Mutating a nanobody against a bacterial HPt domain-containing protein

The nanobody covers a mostly helical surface of a bacterial HPt domain-containing protein, where hydrophobic side chains lie beside a short loop and several glutamates. All structures and binding effects described here are computed, not measured in a laboratory.

Target sequence: MQPLLKKETIDTIRVLAGGNEHVIEELFQSFLKESKELLLDIRQAVDTEDWQKLQFDVHTLKGLCGTIGASALFEVCKILNDDLKQSNLSSADELTNEAQRIYEDLVVFIAKNYKVYYEA

Starting binder: EVQLVESGGGLVQPGGSLRLSCAASGFTFSSSDMSWVRQAPGKGLEWIGRIDSSGTTYYNPSLKSLVTISRDNSKNTLYLQMNSLRAEDTATYYCAKVSFGKHDRSLGFGLGPYWGQGTTVTVSS

The predicted pose of the binder on its target:
Amino acid sequence: MQPLLKKETIDTIRVLAGGNEHVIEELFQSFLKESKELLLDIRQAVDTEDWQKLQFDVHTLKGLCGTIGASALFEVCKILNDDLKQSNLSSADELTNEAQRIYEDLVVFIAKNYKVYYEA
Amino acid sequence: EVQLVESGGGLVQPGGSLRLSCAASGFTFSSSDMSWVRQAPGKGLEWIGRIDSSGTTYYNPSLKSLVTISRDNSKNTLYLQMNSLRAEDTATYYCAKVSFGKHDRSLGFGLGPYWGQGTTVTVSS
Repeated sequence: MQPLLKKETIDTIRVLAGGNEHVIEELFQSFLKESKELLLDIRQAVDTEDWQKLQFDVHTLKGLCGTIGASALFEVCKILNDDLKQSNLSSADELTNEAQRIYEDLVVFIAKNYKVYYEA
Repeated sequence: EVQLVESGGGLVQPGGSLRLSCAASGFTFSSSDMSWVRQAPGKGLEWIGRIDSSGTTYYNPSLKSLVTISRDNSKNTLYLQMNSLRAEDTATYYCAKVSFGKHDRSLGFGLGPYWGQGTTVTVSS
């Protein structure tokens, strides 16, 4: 079971930024904003059966998740991305719903543990 | 794709000086904040300093007298000048991209962090 956010990834980012919590806040704000926009585009791509757009957006979201250590969301994106590479569309709706639920949990987690509040 | 390649490491005598370089590609270097960090054998990662896009530098207070960070935006290159080196400065030195840019993901622009493979400095007689 993957964590919502890998603490060790965030700790490494803190060292790289010299412990600057302002950089950490900016990182979380950017991640949450871009992930929200991607999830909206992903839902639309599933609903309109735009599979090429879906593959691009899922790949992008997976990359963002990997960078910040959002492992739970990363795992769902990886499964969906791998399915799309094999032309397996059967779980796309369910996996998109799961990604949205995990994103919502991540917003709450980041607010609680890092005091970074993103307007969802 | 973001790439950072450190160079200039090697063996140096105590009291010596060394300049490390970091060649950057795959992002807009001139608008990015850049850091140097190091890791001594068996130790955790240690922040050396940062330089912002305007050229302003910030240093770890314990290292401030030993190091100078600079950048050459025309060559997409970050530098670390180290002076009066001691045995405890033996480490692998990494450059890192720490600025997180705007949201246009189609340009391969990432949230970071990115850092290179490192260059090893050994301070020994």

Numbering runs sequentially along each chain, not by an antibody scheme. Each mutant is made from, and compared with, the best design so far. All mutations are in the binder, in CDR3 unless stated otherwise.

What happens to affinity with Ser35Arg + Gly101Ser? Ser35, in CDR1, hydrogen-bonds to the backbone of target Leu16, while Gly101 grazes target Ser30.

Prediction: Affinity falls. No reliable complex emerges, perhaps because arginine is too long for the space serine occupies.

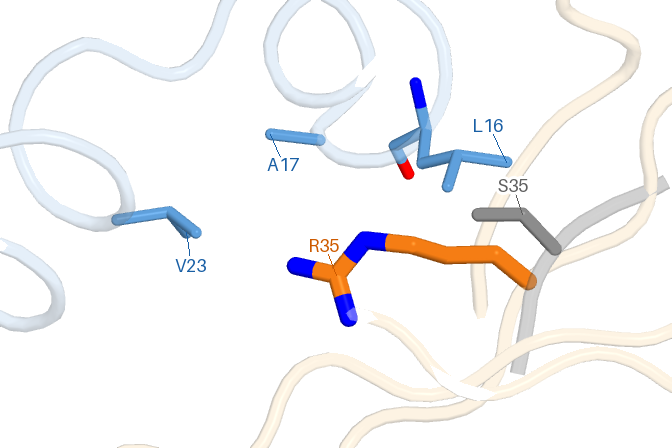
Ser35Arg near target Leu16, Ala17 and Val23, with the old side chain gray, the new one orange and target residues blue. Here and below, any dashes link polar atoms that lie close in one sampled model; the text counts only contacts that most of the models share.

How does Phe100Ile + Arg105Leu look for binding? Phe100 rests on target Val23 and Leu27, and Arg105 forms a salt bridge with target Glu34.

Prediction: Poor; binding deteriorates. The binder's placement becomes uncertain. Branched isoleucine may fit the helix less well than a flat ring, though either mutation could be responsible.

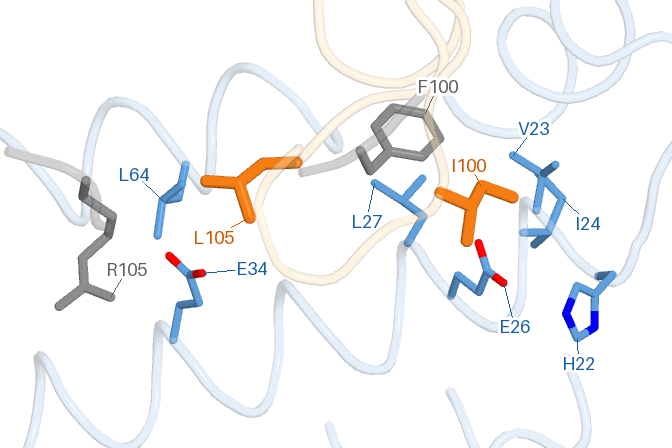
Phe100Ile + Arg105Leu overlaid on the earlier pose, with target Val23, Leu27 and Glu34.

Is Arg105Tyr + Gly112Tyr a favourable change? Arg105 pairs with target Glu34, and Gly112 lightly brushes target Thr67.

Prediction: No, unfavourable. There is no dependable structure to inspect, but a ring in place of glycine could crowd the loop.

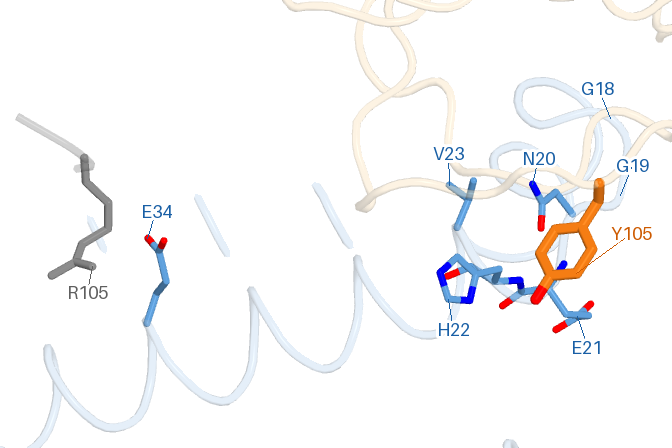
Arg105Tyr overlaid on the earlier pose, with target Gly18 through Val23 and Glu34.

What would you expect Gly101Asn + Leu111Ala + Pro113Gln to do to binding? Gly101 skims target Ser30, Leu111 nestles among target Leu27, Ser30, Phe31 and Leu64, and Pro113 meets target Ile13 and Leu16.

Prediction: Probably weaken it. The mutant finds no clear position, plausibly because it gives up hydrophobic packing.

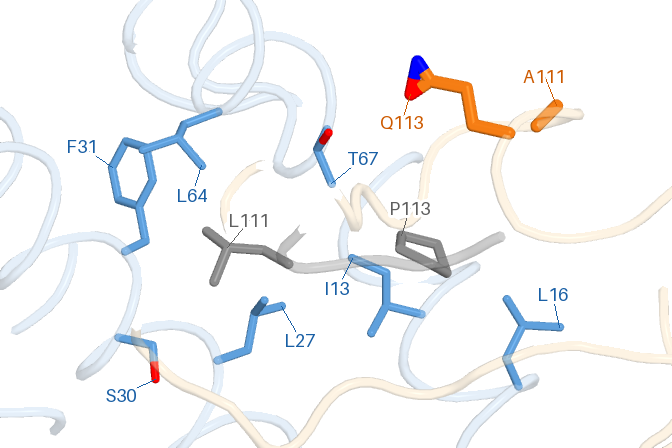
Leu111Ala + Pro113Gln overlaid on the earlier pose, with target Ile13, Leu16, Leu27, Phe31 and Leu64.

Might Arg105Leu + Gly108Leu bind more poorly? Arg105 bridges to target Glu34, whereas Gly108 has no lasting contact.

Prediction: Yes, poorer binding is expected. The bound arrangement is unresolved. Leucine may suit the polar surroundings of position 105 badly, or the loop may need glycine's flexibility.

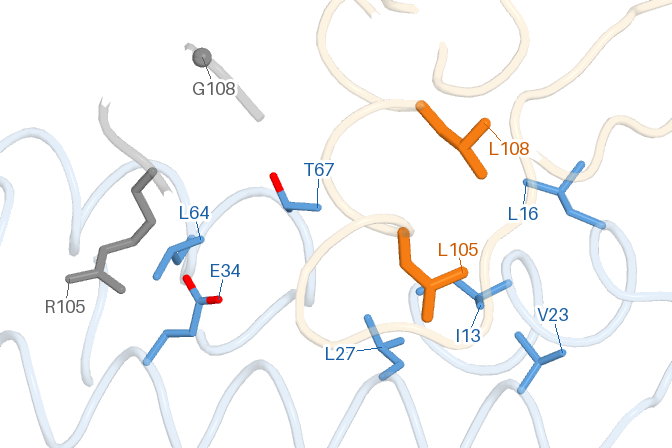
Arg105Leu + Gly108Leu overlaid on the earlier pose, with target Leu27, Glu34 and Thr67.

Does Phe100Tyr + Arg105Phe cost anything in binding? Phe100 covers target Val23 and Leu27, and Arg105 pairs with target Glu34.

Prediction: Yes, some binding is lost, and the starting design stays in place. The new contacts are uncertain, but a hydroxyl on a hydrophobic patch and an oily ring near glutamate could both be mismatches.

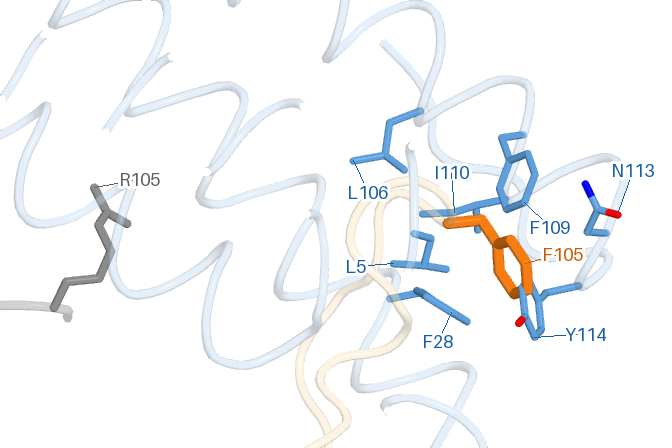
Arg105Phe overlaid on the earlier pose, with target Phe28, Phe109 and Tyr114.

What happens to affinity with Leu107Ser + Leu111Trp? Leu107 makes no consistent contact, while Leu111 lies against target Leu27, Ser30, Phe31 and Leu64.

Prediction: Affinity rises, and this becomes the best design so far. Trp111 keeps those neighbours, reaches target Thr67 and hydrogen-bonds to target Ser30. Its ring probably fills the site more fully, although Ser107, still without a steady contact, could help indirectly.

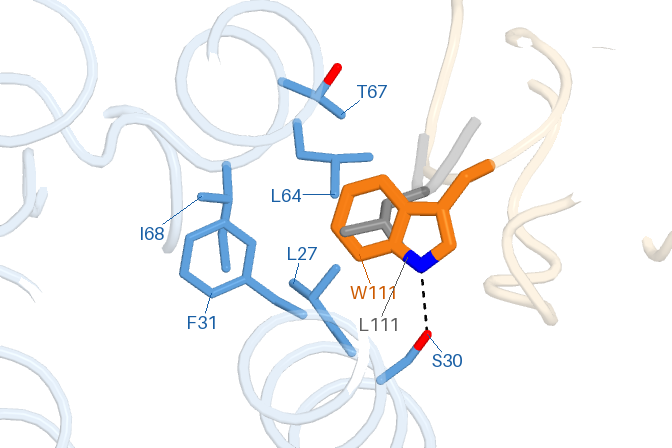
Leu111Trp among target Leu27, Ser30, Phe31, Leu64 and Thr67.

How does Phe100Gln + Gly101Arg look for binding? Phe100 now touches target Ile13, Val23 and Leu27, and the Gly101 backbone hydrogen-bonds to target Ser30.

Prediction: Poor; binding weakens. No trustworthy arrangement appears. Glutamine may be too polar for this patch, and arginine may crowd the helix.

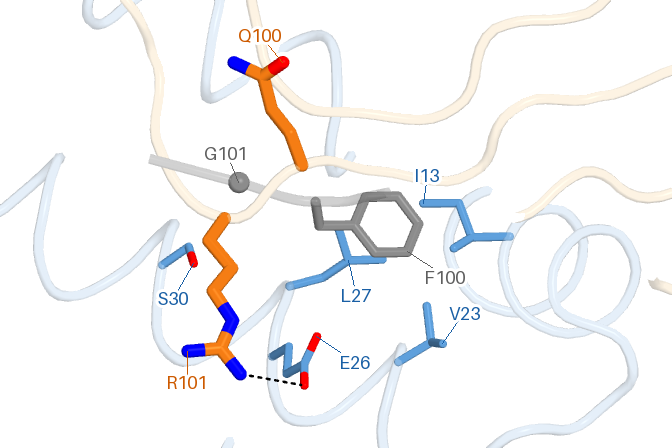
Phe100Gln + Gly101Arg beside target Ile13, Val23, Leu27 and Ser30.

Is Ala96Leu + Val98Ile + Phe109Gly favourable for binding? Ala96 and Val98 both touch target Leu16, while binder Phe109 has no regular partner.

Prediction: Yes, favourable, and all three mutations carry forward. Leu96 and Ile98 stay on target Leu16, and Ile98 adds target Ala17; Gly109 remains unengaged. Fuller packing may outweigh the loss of the binder's Ser35 hydrogen bond and of Pro113's contact with target Ile13.

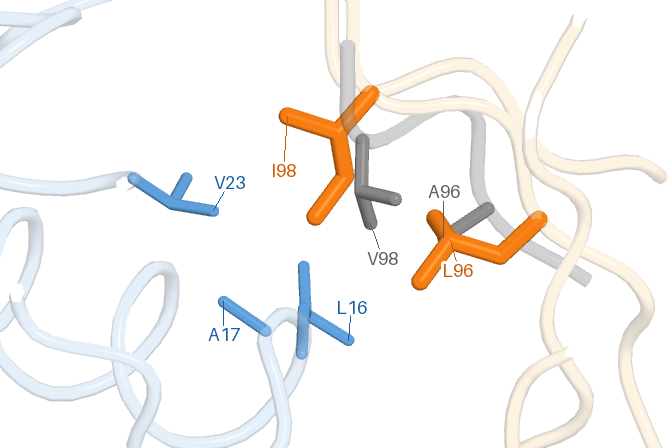
Ala96Leu + Val98Ile beside target Leu16, Ala17 and Val23.

What would you expect from Phe100Met + Arg105His? Phe100 sits on target Val23 and Leu27, its backbone hydrogen-bonded to target Ser30. Arg105 now pairs with target Glu26.

Prediction: Probably no real change, and the mutant is set aside. Met100 preserves the ring's contacts and adds target Glu26, while binder Ile98 gains target Val23 and Leu27. His105 loses the salt bridge, which is apparently either dispensable here or offset by the packing.

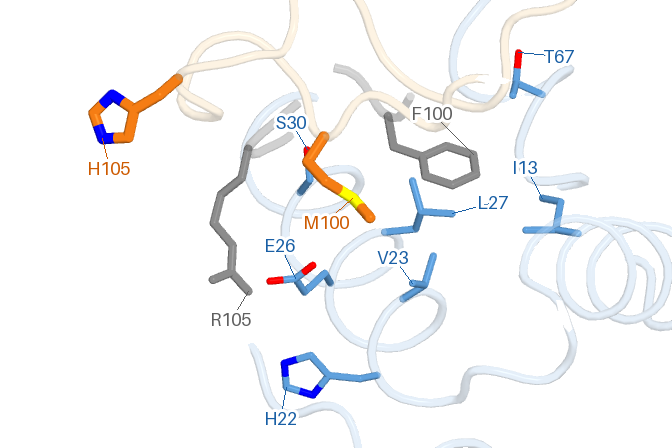
Phe100Met + Arg105His with target Val23, Glu26, Leu27 and Ser30.

Might Gly101His + Trp111Ala bind more poorly? Gly101 just reaches target Glu34. Trp111 hydrogen-bonds to that glutamate and presses against it and target Ser30, Phe31, Leu64 and Thr67.

Prediction: Yes, far poorer binding is expected. Ala111 only grazes target Leu64 and Thr67, and His101 adds no firm contact. An emptied hydrophobic site is a likely cause, though histidine may contribute.

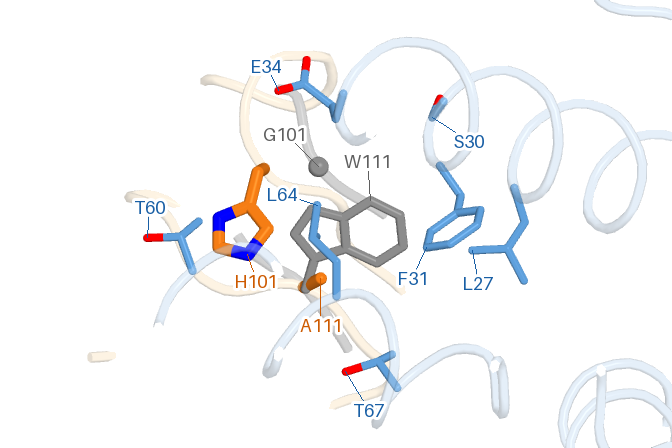
Gly101His + Trp111Ala with target Phe31, Glu34, Leu64 and Thr67.

Does Arg105His + Trp111Phe cost anything in binding? Arg105 bridges to target Glu26, while Trp111 lies against target Ser30, Phe31, Leu64 and Thr67 and hydrogen-bonds to target Glu34.

Prediction: No, it gains a great deal and becomes the best design so far. Phe111 contacts target Leu27, Phe31, Leu64, Thr67 and Ile68, while His105 has no stable partner. Binder Ile98 trades target Leu16 for Val23 and Leu27. The smaller, wholly nonpolar ring may sit better between the helices, though neither mutation is tested alone.

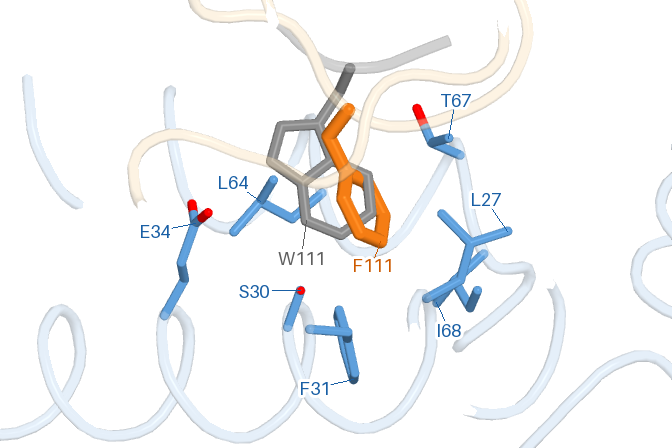
Trp111Phe among target Leu27, Phe31, Leu64, Thr67 and Ile68.

What happens to affinity with Ser99Tyr + Phe100Ile? Ser99 brushes target Leu27. Phe100 covers target Val23, Glu26 and Leu27, with a backbone hydrogen bond to target Ser30.

Prediction: Affinity falls sharply. The binder cannot be placed reliably. Tyrosine may be too bulky, and isoleucine may again be a poor substitute for the ring.

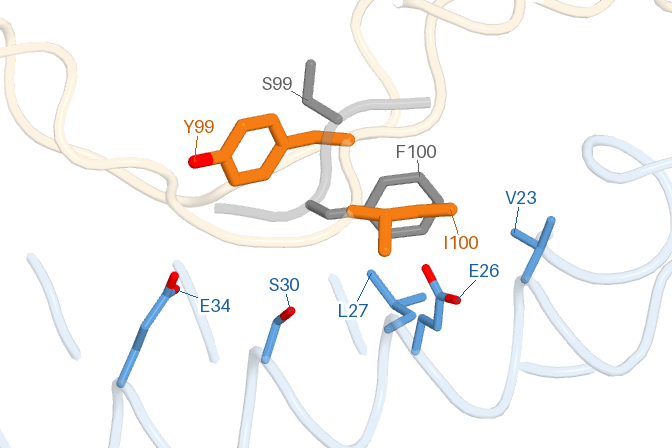
Ser99Tyr + Phe100Ile beside target Val23, Glu26, Leu27 and Ser30.

How does Leu96Phe + His103Gly look for binding? Leu96 touches target Leu16, while His103 leans on target Lys33 and hydrogen-bonds to target Glu37.

Prediction: Very poor; binding deteriorates greatly. Phe96 still meets target Leu16, but Gly103 loses histidine's contacts, and binder Lys102 loses its salt bridge to target Glu37. This suggests a loosened polar edge, although the larger residue at 96 may also matter.

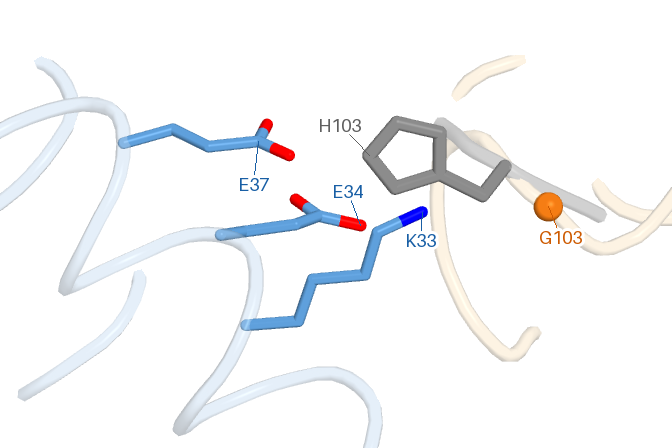
His103Gly beside target Lys33, Glu34 and Glu37.

Is Gly101His + His103Trp + Phe111Tyr a favourable change? Gly101 skims target Glu34, His103 engages target Lys33 and Glu37, and Phe111 sits among target Leu27, Phe31, Leu64, Thr67 and Ile68.

Prediction: No, strongly unfavourable. Without a credible complex, contacts cannot explain the result. A buried hydroxyl at 111 and crowding at 101 or 103 are all possible.

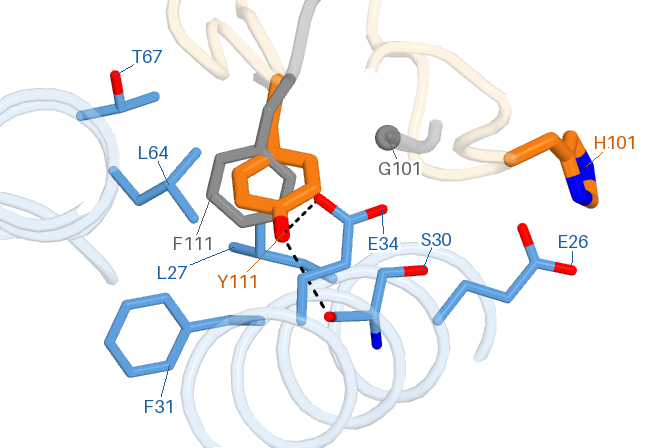
Gly101His + Phe111Tyr with target Leu27, Phe31, Glu34 and Leu64.

The best design overall carries Ala96Leu + Val98Ile + Arg105His + Leu107Ser + Phe109Gly + Leu111Phe. It is predicted to bind far better than the start, with a confidently modelled interface.

Final binder: EVQLVESGGGLVQPGGSLRLSCAASGFTFSSSDMSWVRQAPGKGLEWIGRIDSSGTTYYNPSLKSLVTISRDNSKNTLYLQMNSLRAEDTATYYCLKISFGKHDHSSGGGFGPYWGQGTTVTVSS

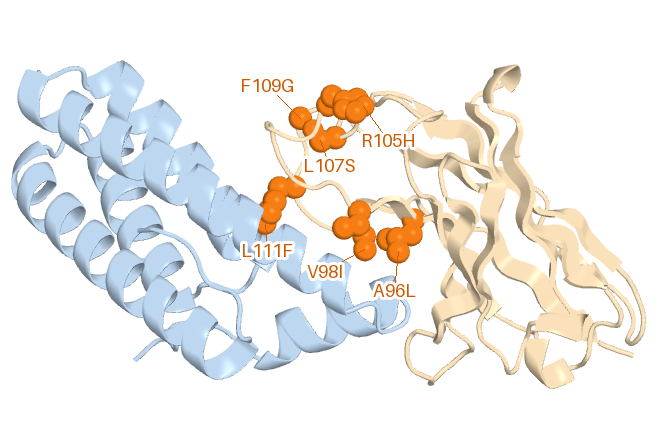
The final complex, with the target pale blue, the binder pale orange and side chains that differ from the start as orange spheres.

What does this target want from a binder? The predictions favor close hydrophobic packing, mostly from CDR3. Phenylalanine at 111 fits the site around target Phe31 and Leu64, and phenylalanine at 100, or possibly methionine, covers target Val23 and Leu27. The binder's aliphatic Leu96, Ile98 and Pro113, with framework Val37, Trp47 and Trp115, enclose the region around target Leu16 and Ala17. At the polar edge, binder Lys102 and His103 supply charge and hydrogen bonds to target Glu34 and Glu37, while position 105 needs no salt bridge.

The predictions disfavor mutants with alanine or tyrosine at 111, with isoleucine, glutamine or tyrosine at 100, or with Gly101 or His103 replaced. Since every mutant combines mutations, these preferences for individual positions remain inferences.